User: This nanobody is designed against a PqqD family protein from Bacillota.

Target: MKLKNEFITYNTDDRQIMVATDTKLFSGLVKSNETAAFIIDCLKEETDEDSIIEKMLQEYDAPREVIAKDVHLVIEKLKGINAIDA

Starting design: QVQLVESGGGSVQAGGSLRLSCAASGSISSFSILAWFRQAPGKGREGVAVIDDGRPMTDAVKGRFTISQDNAKNTLYLQMNSLKPEDTAMYYCAAYTGKIGASIYIIPPSYLYWGQGTQVTVSS

Here is the predicted structure of the unmutated complex.
Amino acid sequence: MKLKNEFITYNTDDRQIMVATDTKLFSGLVKSNETAAFIIDCLKEETDEDSIIEKMLQEYDAPREVIAKDVHLVIEKLKGINAIDA
Amino acid sequence: QVQLVESGGGSVQAGGSLRLSCAASGSISSFSILAWFRQAPGKGREGVAVIDDGRPMTDAVKGRFTISQDNAKNTLYLQMNSLKPEDTAMYYCAAYTGKIGASIYIIPPSYLYWGQGTQVTVSS
């Protein structure tokens, strides 16, 4: 799975805004905190949920179950706005 | 209820500059997200520039456009330089005034306040 090329991100130290360059896909805004932004940034390259979870475990001191729920939630929200090439 | 009114559009030759303004009826400093969008004929509306909680984000249009706000004048700006014919579009300002309560928050276009738009036409 990979984030569609039409979706572009704007970042600061602790947050991300995402918009589409073709609003036939999506014409609103996505605001993400630092953790969700990390997951979205992983999706800029071809990947899967397990690979993202492993990267998160290297960066965050949290239980795998918590990380896996967060990764799944972000991916499901992005699928809901048609932002992912599965 | 927030009202947004764009101005400063017009016709310009390629290579020229324009400054768009968006006057707000509410206190612009309290808005969570301010943005400029544009819509060219036959295309969808696309995001051009964003301010998040008073912080301009990285420019999406390759360094030619700069977003800013003046809280004392309650106005959002878009400075457009080195204009090209492909920049021809209706330009809209947009604002989100609600709270953000989640790690990832989808803001659909119906939750935004929108201006009526100002036309920018760039001739070759």

How does it sit on the target?

Reply: Every structure and outcome here is computed, with nothing measured. Numbering is sequential along each chain, not an antibody scheme.

CDR3 runs along a target strand, with backbone hydrogen bonds from binder S103, Y105 and I107 to target N33, K31 and L29. Binder I104 and I106 rest on a largely hydrophobic patch between that strand and a helix, while I33, F37, I107 and L112 surround target L29. In CDR2, D52 and D53 form salt bridges with target R15, and D52 also pairs with target K31.

User: Is the L112N candidate a stronger or weaker binder than the start?

Reply: Weaker, by prediction. L112 in CDR3 leans against target L29, and the asparagine version cannot be placed reliably. A polar amide is probably a poor partner for that leucine.

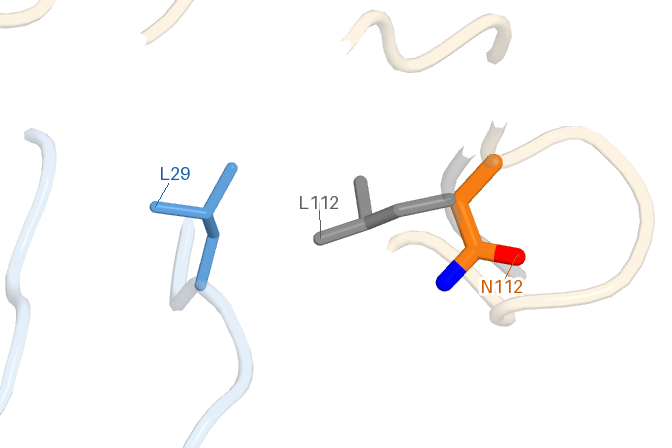
L112N laid onto the earlier pose near target L29, with the old side chain gray, the new orange and target residues blue. Dashes in these pictures mark polar contacts in a single prediction; the text counts only contacts that most of the models share.

User: Do R55E and I107E together push affinity up or down?

Reply: Down, as modelled. Binder R55 pairs with target D14 but lies near the like-charged R15, while I107 covers target L29. The new contacts are uncertain. A charge against L29 could be costly, though the two effects cannot be separated.

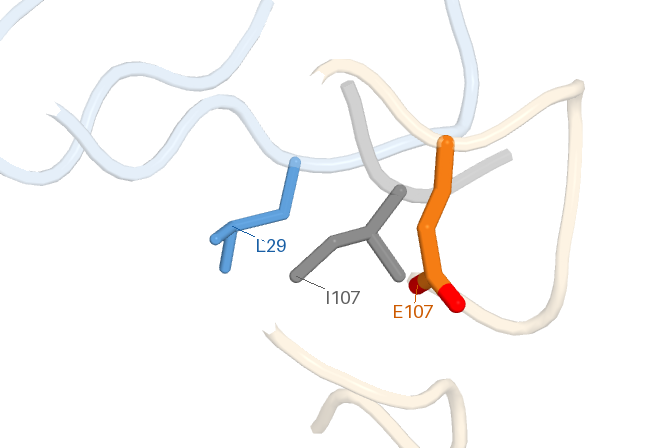
I107E beside target L29.

User: Should D53E with I107E keep, gain or lose binding?

Reply: It is expected to lose binding. D53 in CDR2 forms a salt bridge with target R15, and no dependable structure shows whether glutamate preserves it. I107E is common to both losing pairs, which casts suspicion on it without isolating it.

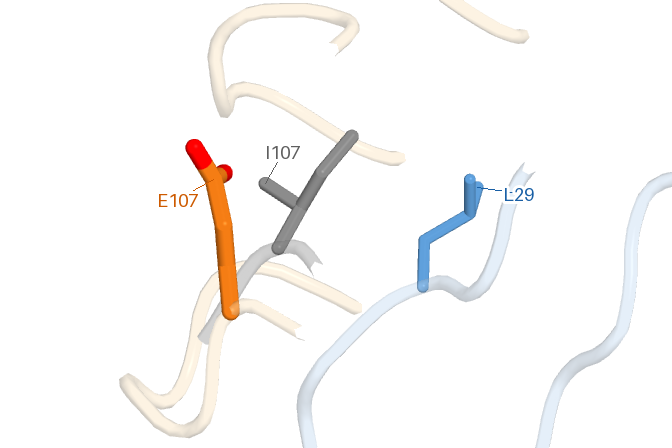
The I107E change of this pair, with target L29.

User: Is binding lost with I106W?

Reply: Yes, predicted binding declines. Binder I106 fits among target F26, V30 and I81. The tryptophan's placement is unresolved, but its double ring may be too large for that space.

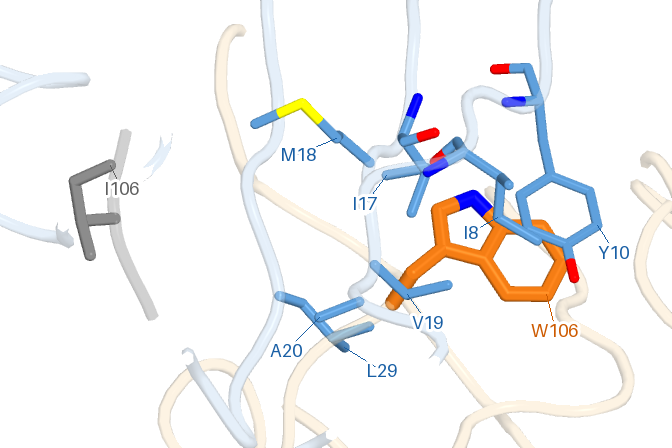
I106W laid onto the earlier pose, with target residues including Y10, I17, V19 and L29.

User: Is L112I stronger or weaker than the best design so far?

Reply: Weaker in the prediction, so the start keeps its place. Isoleucine is hydrophobic too, yet no clear binding arrangement emerges. The contact with target L29 may depend on leucine's shape, which branches farther from the backbone.

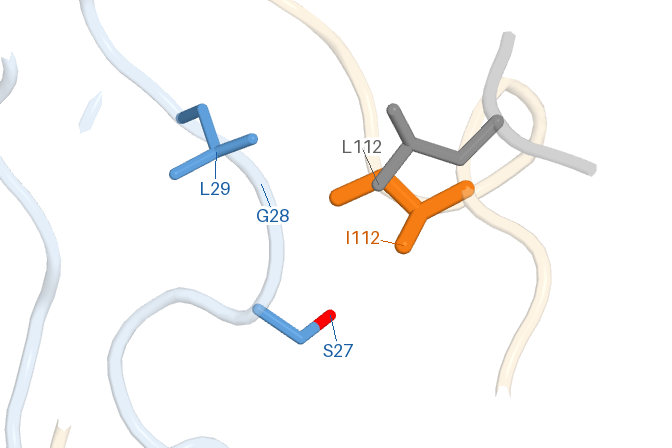
L112I near target S27, G28 and L29.

User: Which way do I106L and P108V move affinity?

Reply: Down, as computed. Binder I106 sits against target F26, V30 and I81, while P108 only grazes target G28. Their replacements have no trustworthy position. Either altered packing or the loss of proline's rigidity could unsettle CDR3.

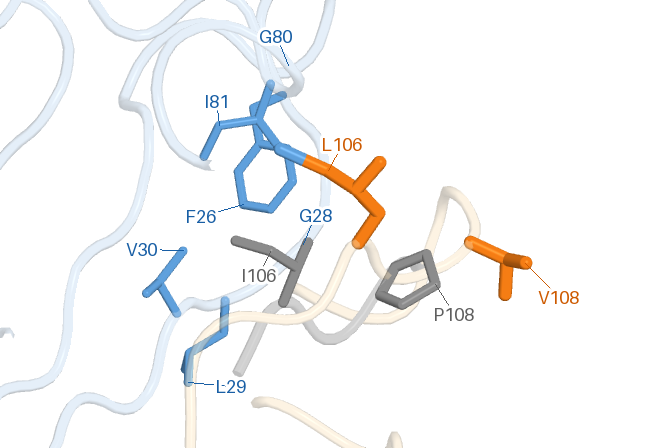
I106L and P108V with target F26, G28, L29, V30, G80 and I81.

User: Would L112R keep, gain or lose binding?

Reply: A loss is predicted. A long, charged side chain replaces the leucine beside target L29, and the complex becomes uncertain. With asparagine and isoleucine also losing, this spot seems to favor both leucine's shape and its nonpolar surface.

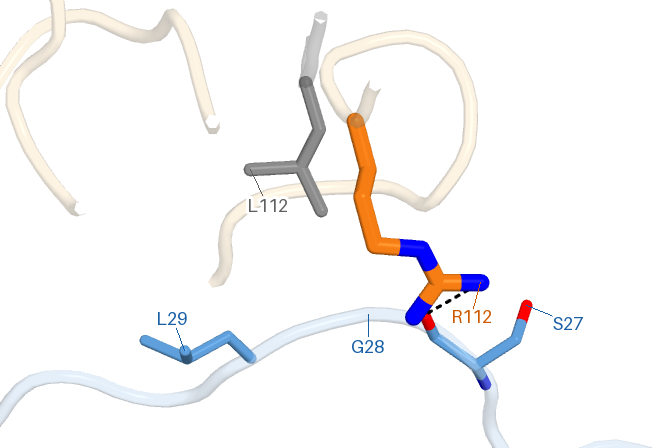
L112R near target S27, G28 and L29.

User: Does I107W cost binding?

Reply: Yes, modelled binding falls. Binder I107 meets target L29 through both its side chain and a backbone hydrogen bond. The new geometry is unclear, but extra bulk might hold the paired backbones apart.

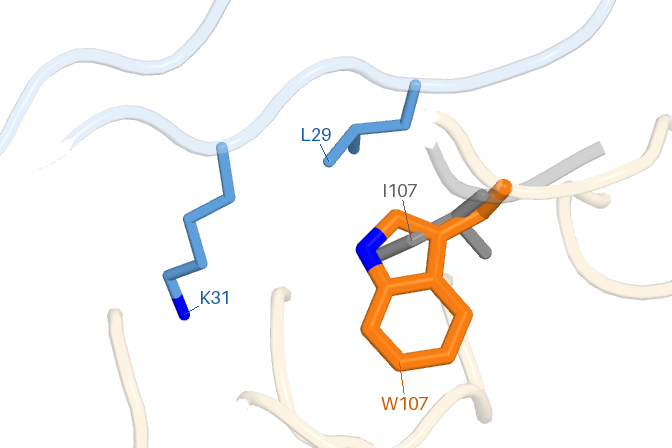
I107W beside target L29 and K31.

User: Is a candidate with R55E and I106V stronger or weaker?

Reply: Stronger, by prediction, and both changes carry forward. Binder E55 gives up the salt bridge to target D14 for one to R15, turning a likely repulsion into an attraction. The smaller V106 still reaches target F26, V30 and I81.

Elsewhere, binder D52 gains a backbone hydrogen bond to target R15, while M57 loses contact with target N11 and I104 with target L78. The charge reversal is a plausible cause of the gain, but neither change is tested alone.

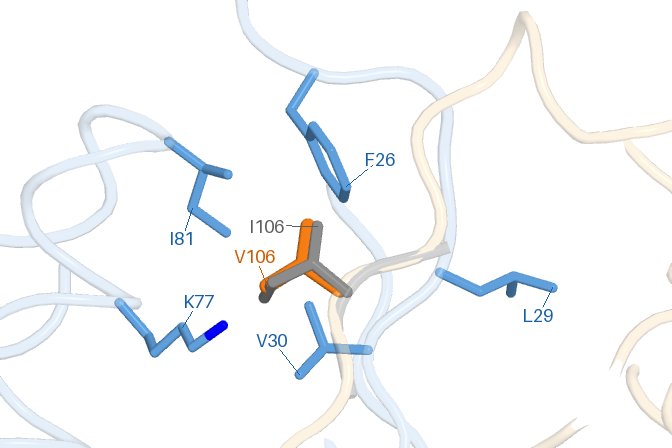
I106V among target F26, L29, V30, K77 and I81.

User: Do V50R and T58D send affinity up or down?

Reply: Far down, in the prediction. In CDR2, V50 rests on target I17 and T58 just brushes target Y10. The candidate has no reliable fit. Two charges beside this largely nonpolar strand surface may be hard to accommodate, and either could be responsible.

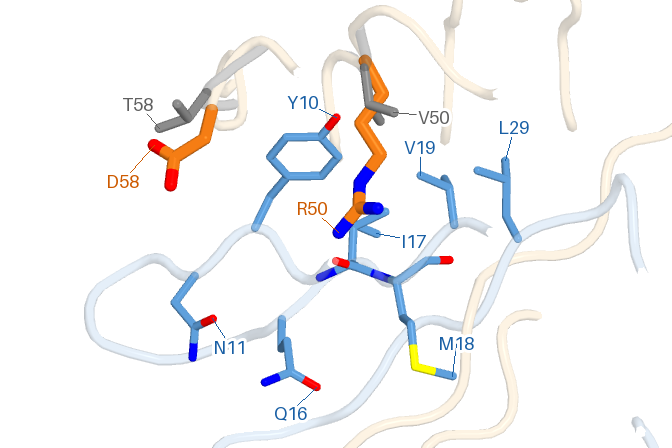
V50R and T58D laid onto the earlier pose, with target residues including Y10, I17 and V19.

User: Is V106W likely to keep, gain or lose binding?

Reply: It is expected to lose a great deal. Valine's contacts with target F26, V30 and I81 give way to an unresolved complex. Tryptophan now loses here in two backgrounds, which suggests a size limit.

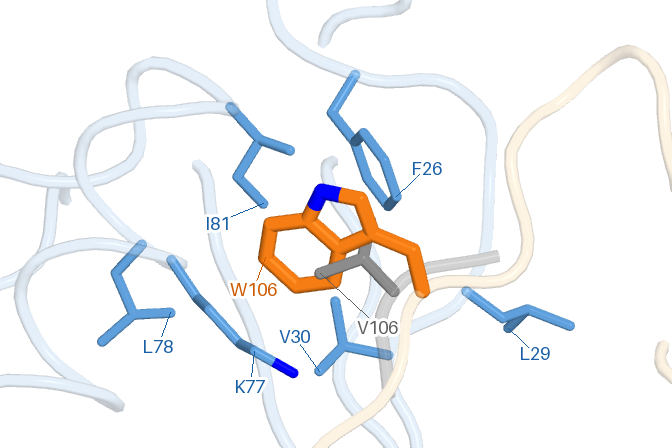
V106W among target F26, L29, V30, K77, L78 and I81.

User: Is binding lost with T58I?

Reply: No, predicted binding improves, and T58I joins the best design so far. Like threonine, isoleucine at this CDR2 position only skims target Y10, so the contacts do not explain the gain. A more hydrophobic side chain may simply suit the surroundings.

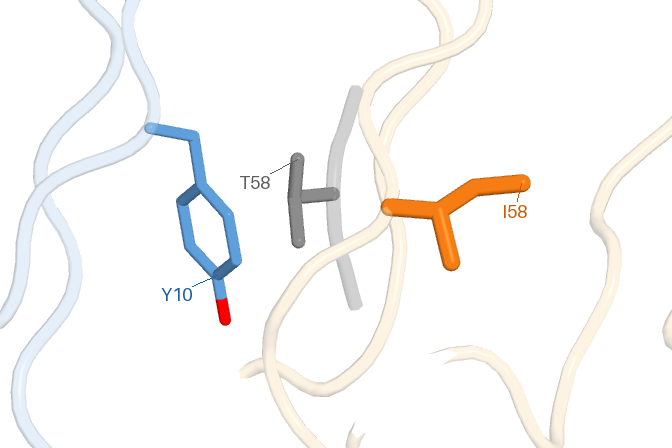
T58I beside target Y10.

User: Does L112T make a stronger or weaker binder?

Reply: Much weaker, as modelled. Binder L112 now makes only glancing contact with target S27, G28 and L29, and the threonine version cannot be positioned with confidence. Such light contact hardly explains the drop, so leucine may also support the shape of CDR3.

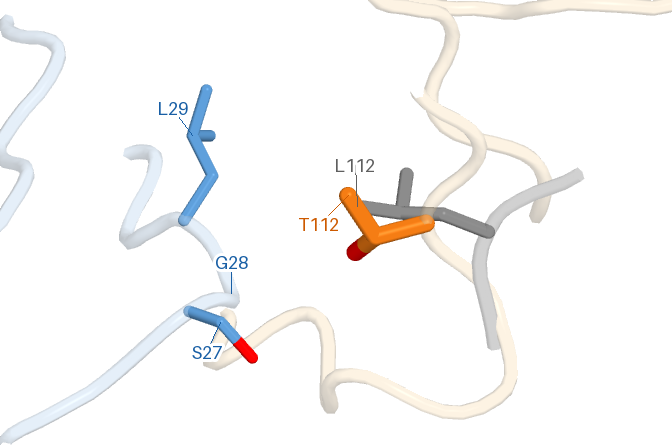
L112T near target S27, G28 and L29.

User: Does I104Y raise or lower affinity?

Reply: It sharply lowers predicted affinity. Binder I104 lodges between V30 on the target strand and V74 and K77 on its helix. Where tyrosine would sit is uncertain, but its long ring and hydroxyl probably fit that groove poorly.

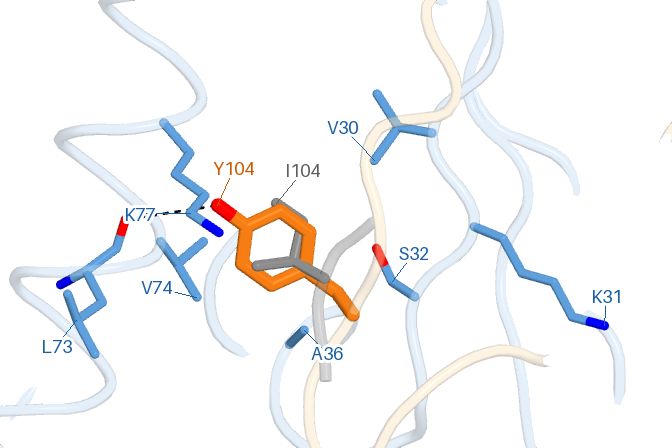
I104Y with target residues including V30, A36, V74 and K77.

User: Would I100T with S103D keep, gain or lose binding?

Reply: A large loss is expected. Binder I100 lies against target K31, and S103 bonds to target N33 backbone to backbone. No firm structure emerges for the pair. Less nonpolar surface at 100 or a new charge at 103 could each be at fault.

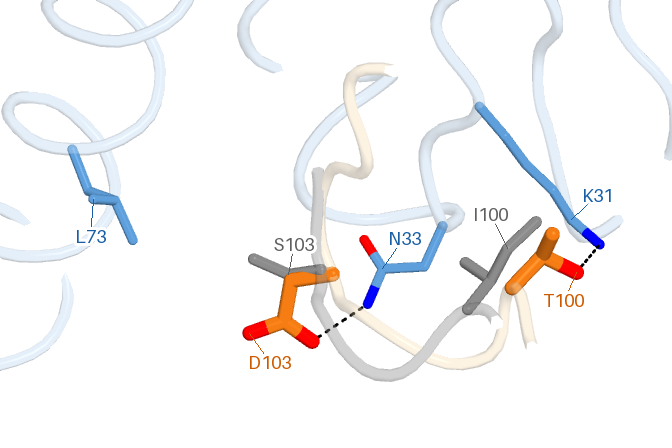
I100T and S103D near target K31, N33 and L73.

User: Does binding suffer with P109E?

Reply: Yes, computed binding declines steeply. P109 in CDR3 touches S27 in a target loop, and the glutamate's contacts cannot be established. Proline restricts the backbone, so replacing it may loosen a bend that positions CDR3.

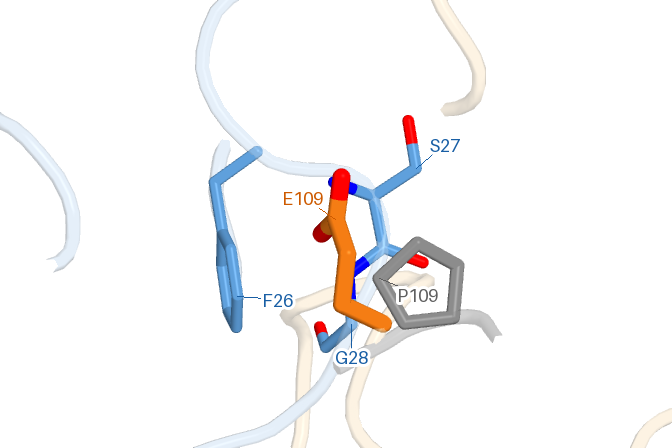
P109E laid onto the earlier pose near target F26, S27 and G28.

User: Is Y105Q stronger or weaker than the best design so far?

Reply: Far weaker, by prediction. Glutamine retains the backbone hydrogen bond to target K31, but the neighboring binder residue V106 loses contact with target V30. The aromatic ring may help hold this stretch of CDR3 in position.

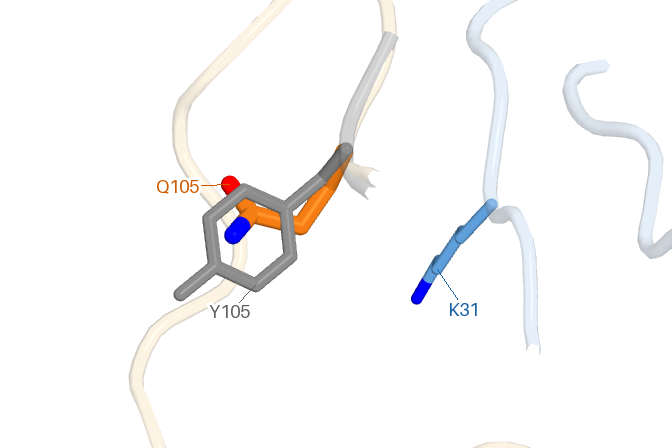
Y105Q beside target K31.

User: Does Y111D push affinity up or down?

Reply: Up, as modelled, and the change is kept. Neither residue at this CDR3 position makes lasting contact with the target. Elsewhere, binder G47 gains a backbone hydrogen bond with target A20, and I58 reaches target I8. The effect looks indirect, perhaps a shift in how the nanobody sits.

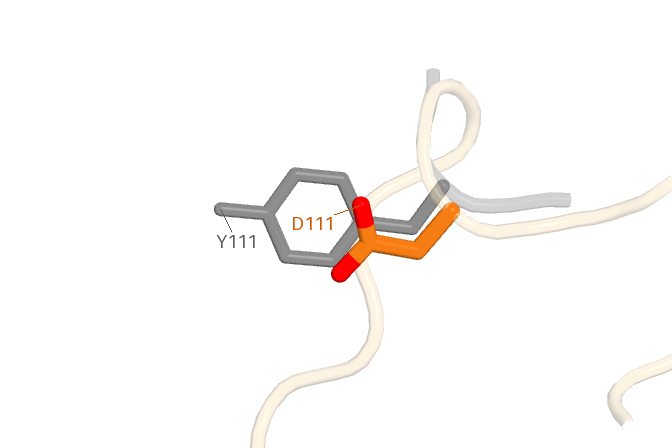
Y111D, with no target residue close enough to be drawn.

User: Should S103G keep, gain or lose binding?

Reply: It is expected to gain binding, and it carries forward. The backbone hydrogen bond to target N33 is present before and after, so the contacts offer no explanation. Glycine may ease crowding or permit a more comfortable turn in CDR3.

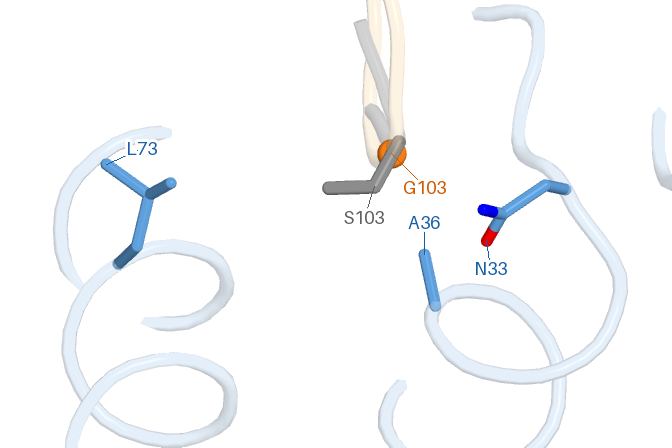
S103G near target N33, A36 and L73.

User: Which design is best overall?

Reply: The one carrying R55E, T58I, S103G, I106V and Y111D. It is predicted to bind far better than the start, with a confidently modelled interface.

Final design: QVQLVESGGGSVQAGGSLRLSCAASGSISSFSILAWFRQAPGKGREGVAVIDDGEPMIDAVKGRFTISQDNAKNTLYLQMNSLKPEDTAMYYCAAYTGKIGAGIYVIPPSDLYWGQGTQVTVSS

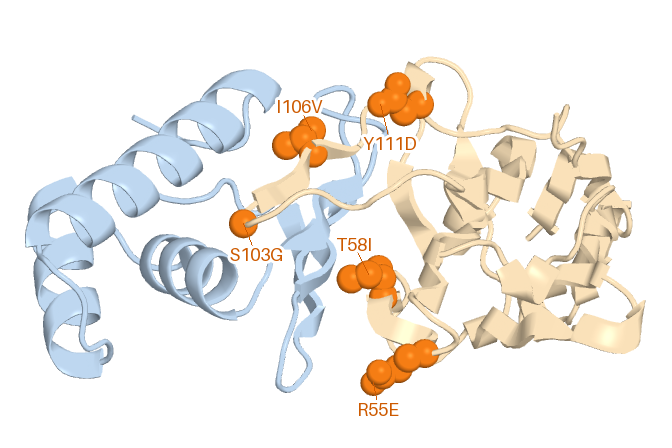
The whole final complex, with the target pale blue, the binder pale orange and side chains that differ from the start as orange spheres.

User: What does this target want from a binder?

Reply: The predictions favor a CDR3 whose backbone pairs with target N33, K31 and L29 through positions 103, 105 and 107, here glycine, tyrosine and isoleucine. Compact hydrophobic side chains suit the adjoining patch: I104 against target V30, V74, K77 and L78, and V106 against target F26, V30 and I81. Binder P109 and L112 are worth preserving, and aspartate is preferred to tyrosine at 111, apparently indirectly.

In CDR2, they favor acidic residues at 52, 53 and 55 facing target R15 and K31. Nonpolar V50, M57 and I58 cover the surface around target Y10 and I17. The framework adds polar contacts, including binder K43 with target D22 and G47 with target A20.

They argue against large aromatics at 104, 106 and 107, and against trading Y105 for glutamine. Charges at 50, 58, 103 and 107 also look unfavorable, though that evidence comes only from paired changes.